Designing a minibinder against a DUF1492 domain protein

The target, a DUF1492 domain-containing protein from Eubacteriales, posed a problem of mixed chemistry. Its helices presented aliphatic and aromatic side chains beside acidic and basic ones, so a binder had to cover nonpolar surface while accommodating the neighbouring charges. All structures and effects on binding described here were computed, and should be read as reasonable guesses rather than measurements.

Target sequence: MESAILDIIELENEISKDVVELVALKKEIVEVIKQVGNTEYQTLLEERYLCFITWEQIAVDMGYELRYIHKLHGKALEEVKVPASYEGGHEMT

Starting binder sequence: QSHLERAREYLEKGKEAKEEGDIQEALDYLEEALYELAEAGSIRGAVMAPKLTLFVLRGEEEEAREEFDKIVESIEKLLEILEAAAQ

The two are predicted to dock like this:
Amino acid sequence: MESAILDIIELENEISKDVVELVALKKEIVEVIKQVGNTEYQTLLEERYLCFITWEQIAVDMGYELRYIHKLHGKALEEVKVPASYEGGHEMT
Amino acid sequence: QSHLERAREYLEKGKEAKEEGDIQEALDYLEEALYELAEAGSIRGAVMAPKLTLFVLRGEEEEAREEFDKIVESIEKLLEILEAAAQ
Repeated sequence: MESAILDIIELENEISKDVVELVALKKEIVEVIKQVGNTEYQTLLEERYLCFITWEQIAVDMGYELRYIHKLHGKALEEVKVPASYEGGHEMT
Repeated sequence: QSHLERAREYLEKGKEAKEEGDIQEALDYLEEALYELAEAGSIRGAVMAPKLTLFVLRGEEEEAREEFDKIVESIEKLLEILEAAAQ
């Protein structure tokens, strides 16, 4: 009995923390996606990571085949990553 | 009804992709599993998806690989809870 009540209270607390964290995480994702200059890549990342749209529906929305959407996804990720990883280059070590 | 079944299928595909050495594909499948859990009503699944997204977007592959097993364990725990509630 007491264990079940404590589990319910703890779950409610975790849900509240999760909602606050979700908002903060989404804002951070928006900031990362904004650095992508390619509009098509940006649209793909927004639909996938801000709107929770499946790859199949993204393909429909953007007018591409699913395999091509996965190719675009890889290219979009490369564009996001390249600026961040460049400063860690080998030139001094 | 089959959000939970799809989530479990994606989880297994993610494990397979990890074993094949394709960490990006593995993380993509884990994110699909989390989306299905979110659709099944899991707010914790909904929060884990953007955490995984940030690992992917920021190029934190070393950290994502270290955390991969923990993410899988968390998905399995969420599936157990939701599958039990569906009984």

The 87-residue binder met the target mainly through its second and third helices. Each trial made one substitution in the parent sequence, meaning the best design up to that point.

Trial 1. E32->R, in the binder's second helix, likely made binding looser than in the parent sequence. The glutamate had lain against target R48 and formed a salt bridge with it, whereas the variant had no reliable pose. Placing one arginine directly opposite another presumably introduced repulsion.

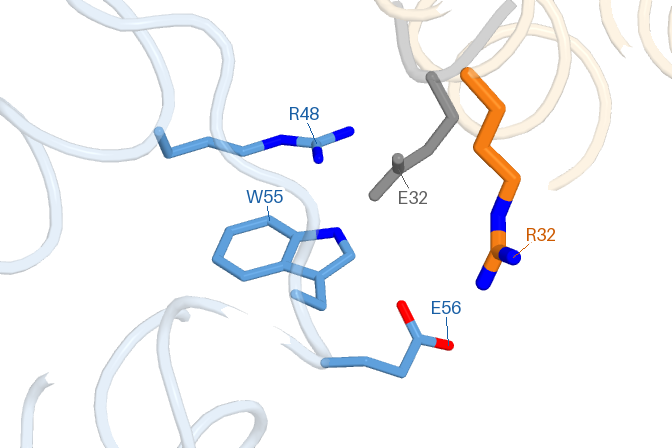
Binder E32->R near target R48, W55 and E56, with the old side chain in gray, the new one in orange and target residues in blue. Here and below, any dashes link polar atoms that lie close in one sampled model; a bond that most other predictions lack is treated as absent in the text.

Trial 2. The E32->L variant was predicted to keep about the affinity of the parent sequence, which stayed in place. Leucine gave up the salt bridge but still rested against target R48. Together with the first trial, this suggested that the position could do without a negative charge, though it did not accept arginine.

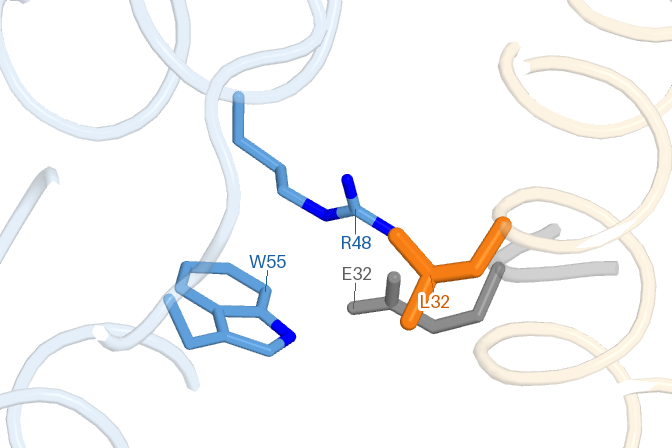
Binder E32->L beside target R48 and W55.

Trial 3. Predicted binding after L57->D, in the third helix, was far weaker. The leucine had nestled among target V32, Y49 and V80, and the variant could not be placed with confidence. Aspartate would have removed that nonpolar contact and put a charge where it had little access to water, a likely reason for so large a loss.

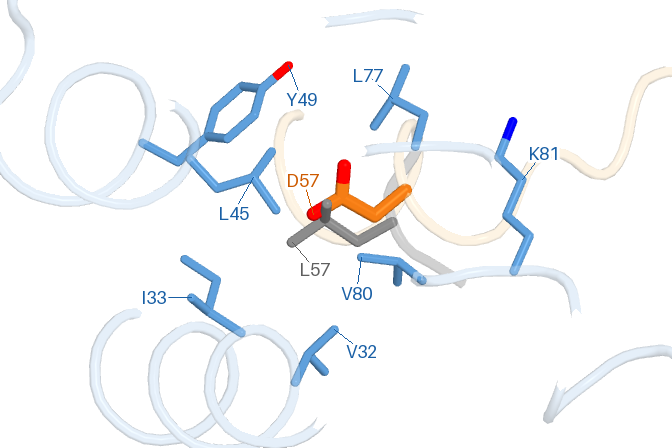
Binder L57->D, laid onto the earlier design's pose, among target V32, L45, Y49, L77 and V80.

Trial 4. L54->W, also in the third helix, left the binder likely on par with the parent sequence and was not kept. Tryptophan retained the leucine's contacts with target E28 and I29 and reached V32, V82, Y86 and H90. Meanwhile, binder L57 shifted from target V32 to I29, and binder R58 stopped packing against target E28. The larger ring may have gained surface at its neighbours' expense.

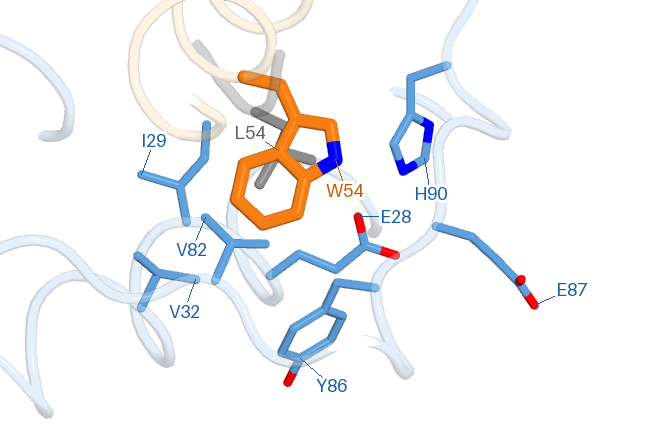
Binder L54->W with target E28, I29, V32, V82, Y86 and H90.

Trial 5. The V47->Y variant was expected to lose affinity. Valine, in the third helix, had fitted against target D18, E21 and L22. With tyrosine the pose was uncertain, so its contacts could not be read, but the ring was plausibly too large for this close approach between helices.

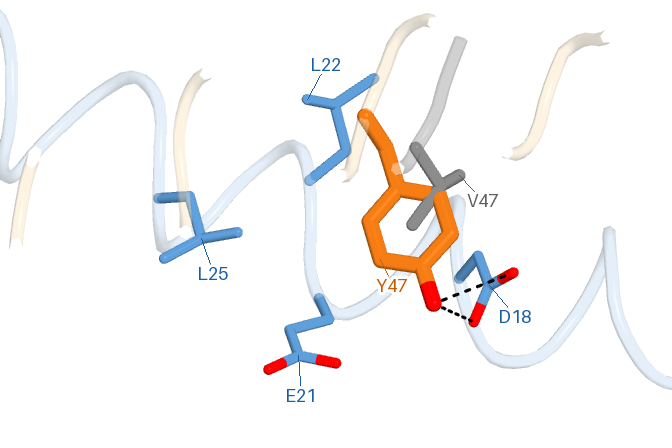
Binder V47->Y facing target D18, E21, L22 and L25.

Trial 6. Modelled binding after V56->L was weaker. The valine, late in the third helix, had touched target L77, and the leucine variant yielded no dependable arrangement. Both side chains are hydrophobic, which pointed to size or shape as the difficulty.

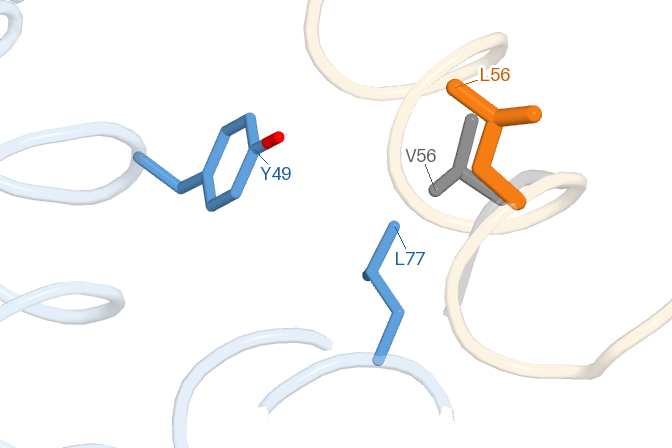
Binder V56->L near target Y49 and L77.

Trial 7. With D28->P, the binder was likely looser than the parent sequence. This second-helix aspartate had formed a salt bridge with target R48 while packing against and hydrogen-bonding to target W55. The variant had no well-defined pose. Proline lacks the carboxylate and also disturbs helices, and the trial could not separate those effects.

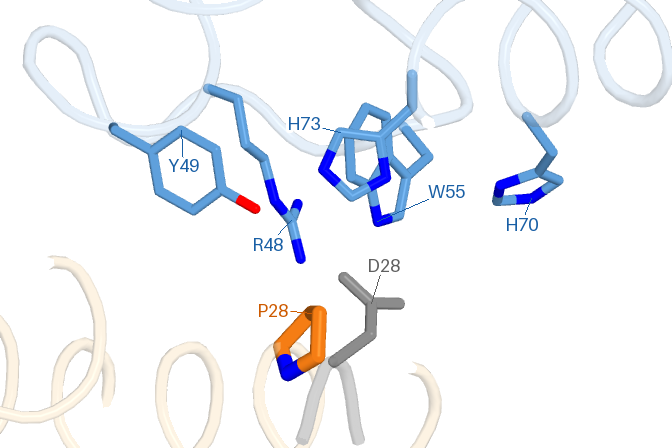
Binder D28->P near target R48, Y49 and W55.

Trial 8. The R58->K variant was predicted to hold roughly the same affinity and was not adopted. At the end of the third helix, lysine preserved the salt bridge to target E28 but not the arginine's packing against it. Binder D28 also lost its salt bridge to target R48. Neither loss carried an evident cost, and the two basic residues seemed interchangeable here.

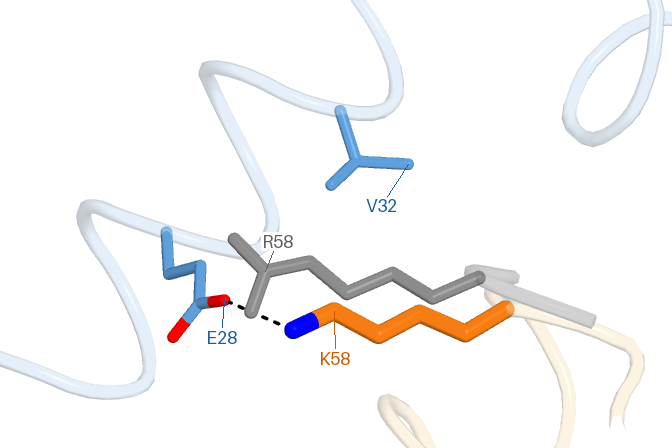
Binder R58->K beside target E28 and V32.

Trial 9. Computed binding after L34->F was stronger, and this variant became the parent sequence. Neither side chain at this second-helix position made lasting contact with the target, so the contacts did not explain the gain. Phenylalanine may have improved the binder's own packing, but that remained conjecture.

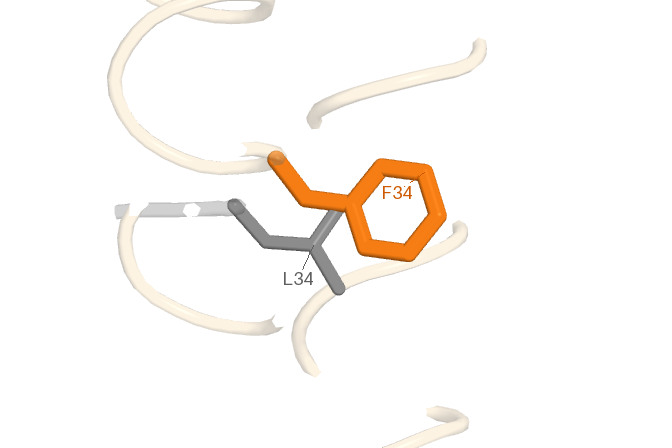
Binder L34->F, with no target residue close enough to be drawn.

Trial 10. V56->I likely loosened binding relative to the new parent sequence. Isoleucine still touched target L77, and binder Q24 now did so too, but binder D28 lost its salt bridge to target R48 and its hydrogen bond to target W55. Even one extra carbon may have nudged the binder out of position, in keeping with the leucine result.

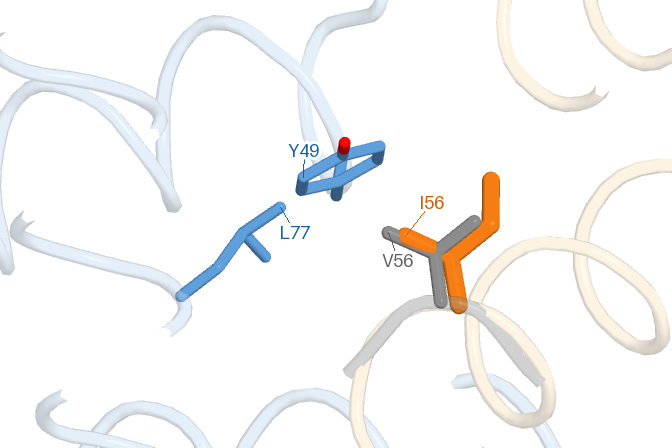
Binder V56->I near target Y49 and L77.

Trial 11. The V47->K variant was predicted to lose affinity. Valine had packed against target D18 and E21; lysine formed salt bridges with both and packed only against E21. Exposed ion pairs often barely repay the cost of shedding water. Since tyrosine had also fared poorly, the position appeared to prefer a compact side chain, even with acids close by.

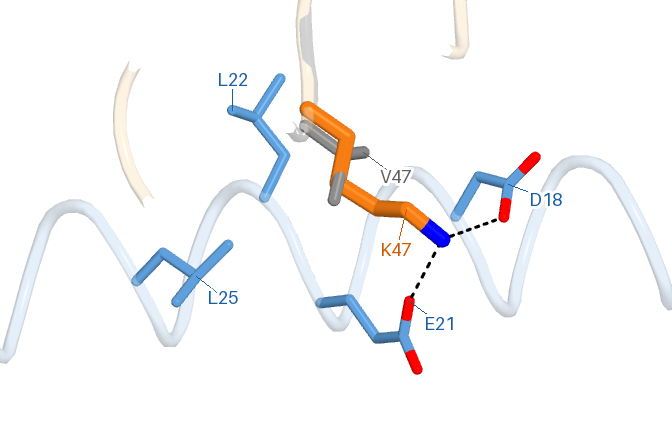
Binder V47->K facing target D18, E21, L22 and L25.

Trial 12. Predicted binding after R58->Y was stronger, and the substitution joined F34 in the parent sequence. Tyrosine replaced the salt bridge to target E28 with a hydrogen bond and settled against target V32, V82, P83 and Y86. Binder L57 let go of target V32, while binder R44 paired with target E21, and binder M48 and K51 reached M92 and H90, respectively, in the target's C-terminal tail. The gain probably came from covering a nonpolar patch that neither basic residue had used, while still offering the acid a partner.

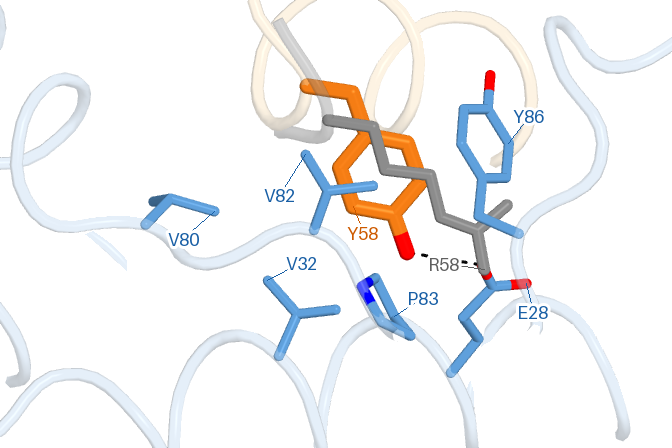
Binder R58->Y among target E28, V32, V80, V82, P83 and Y86.

Trial 13. L52->A, in the third helix, likely left the binder far looser than the parent sequence. Leucine had leaned on target M92, and the alanine variant lacked a trustworthy pose. The loss seemed large for that contact alone, so the leucine may also have supported the binder's fold.

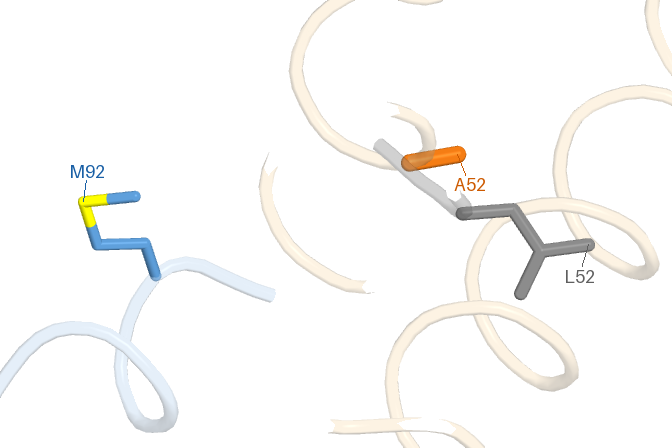
Binder L52->A near target M92.

Trial 14. The E31->R variant was expected to keep about the same affinity, and the parent sequence stood. In the second helix, glutamate had touched target F52; arginine instead lay against target Y49, with its charge near target R48. Binder E32 lost its salt bridge to that arginine and binder F55 left target G89, while binder V47 and Y58 picked up target L22 and V80, respectively. These shifts may have balanced, and a positive charge was tolerated better here than at binder position 32.

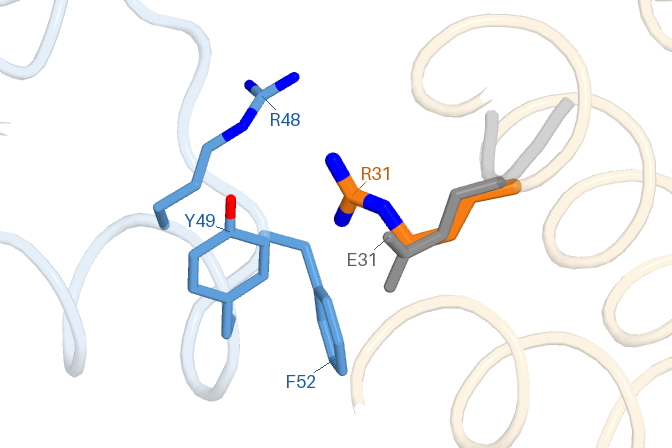
Binder E31->R near target R48, Y49 and F52.

Trial 15. Modelled binding after V56->Y was far weaker. Tyrosine abandoned the valine's contact with target L77 and lay against target Y49 instead. Every enlargement tried here had been unfavorable, and the bulkiest was the worst, which suggested a space with little room beyond a valine.

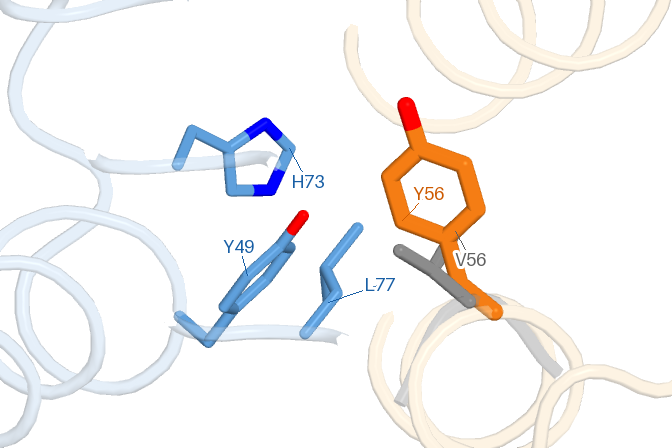
Binder V56->Y with target Y49, H73 and L77.

Trial 16. With E31->I, the binder was likely on par with the parent sequence, which was retained. Where glutamate had packed against target F52, isoleucine only grazed Y49 and F52. Acidic, basic and aliphatic residues had now performed alike, implying that this side chain contributed little.

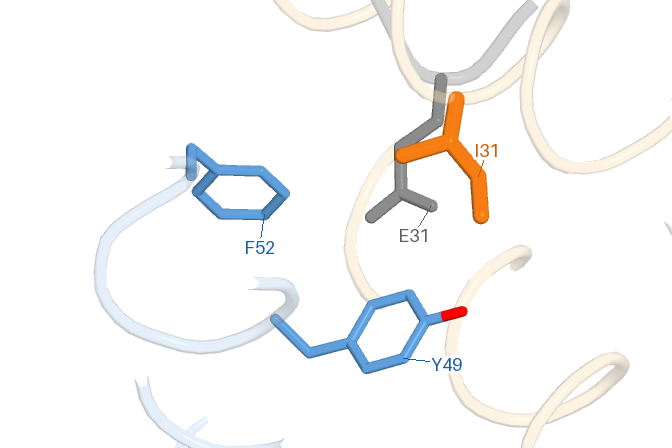
Binder E31->I beside target Y49 and F52.

Trial 17. The P50->Y variant was predicted to gain affinity and became the parent sequence. Proline, in the third helix, had touched only target L25, whereas tyrosine spread across target L22, L25, K26, I29 and F52. Binder E32 gained contact with target T54, and binder Y35 recovered its packing and backbone hydrogen bond with target R48, although binder V47 left target D18. The ring probably filled an underused hydrophobic hollow, and removing proline may also have steadied the helix.

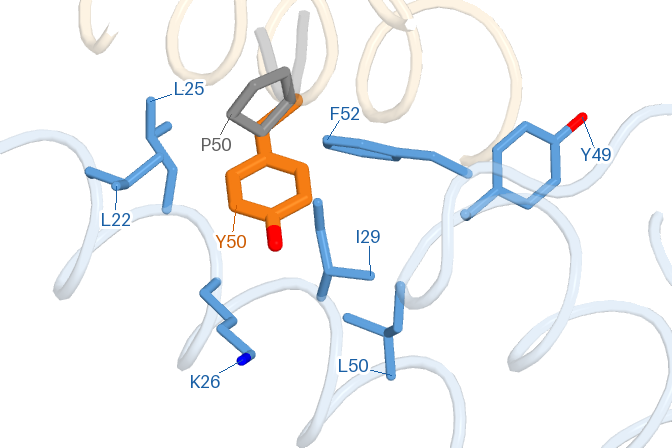
Binder P50->Y among target L22, L25, K26, I29 and F52.

Trial 18. Computed binding after A46->E was about the same, so alanine stayed. Glutamate kept this third-helix position's contact with target F52 and added target L22, but binder A38 and I43 lost touch with target F52 and V19, respectively. The longer side chain apparently redistributed the packing without improving it.

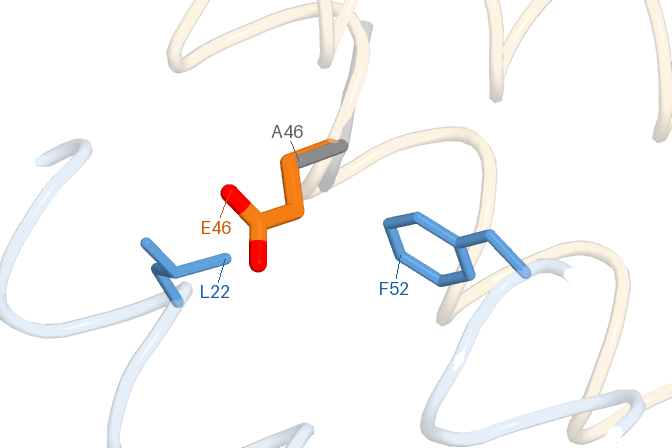
Binder A46->E beside target L22 and F52.

Trial 19. E31->P likely made binding looser than in the parent sequence. Glutamate had by then been resting on target Y49, while proline merely brushed target F52. Binder E32 lost target T54, and binder Y35 lost its packing and hydrogen bond with target R48. New contacts from binder A46, Y50 and V56 to target L22, the L50 backbone and Y49, respectively, did not appear to compensate. Given the tolerance for other residues here, distortion of the second helix was the likeliest cause.

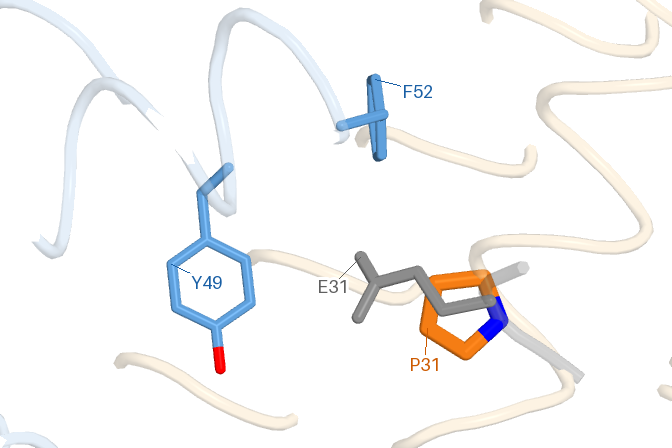
Binder E31->P near target Y49 and F52.

The best design overall carried L34->F, R58->Y and P50->Y. It was predicted to bind far better than the starting design, with a confidently modelled interface.

Final binder sequence: QSHLERAREYLEKGKEAKEEGDIQEALDYLEEAFYELAEAGSIRGAVMAYKLTLFVLYGEEEEAREEFDKIVESIEKLLEILEAAAQ

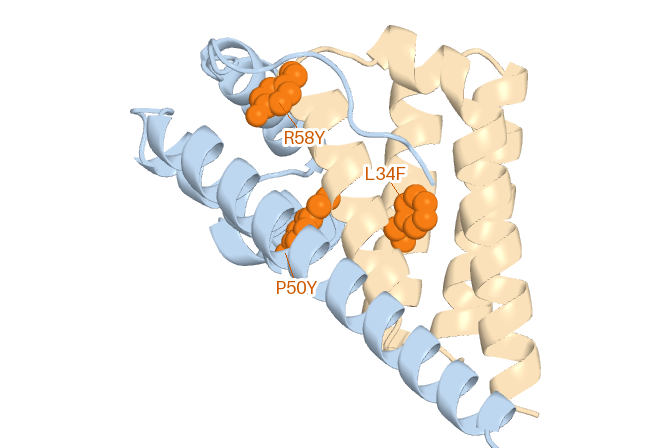
The final complex, with the target in pale blue, the binder in pale orange and side chains that differ from the start as orange spheres.

For this target, the predictions favored a largely nonpolar third helix with side chains sized to the available space. Binder position 50 suited an aromatic ring in the hollow around target L22, L25, I29 and F52. Position 58 suited tyrosine, which covered target V32, V82, P83 and Y86 while hydrogen-bonding to E28. Leucine was favored at binder position 57, against target Y49 and V80, and at 52, although its contact with target M92 was absent from the final model. Compact valines were preferred at binder positions 47 and 56, and phenylalanine at 34 for reasons the interface did not reveal.

Around this core, binder D28, E32 and Y35 engaged the target's R48 and W55 region, and binder R44 and K51, which were never varied, paired with the acidic patch at target D18 and E21. Individual salt bridges could be given up, as at binder positions 32 and 58, and adding them at 47 did not help. Binder positions 31, 46 and 54 tolerated substitution without a predicted gain. The predictions argued against extra bulk at binder positions 47 and 56, aspartate at 57, truncation at 52, arginine at 32, and proline within the second helix.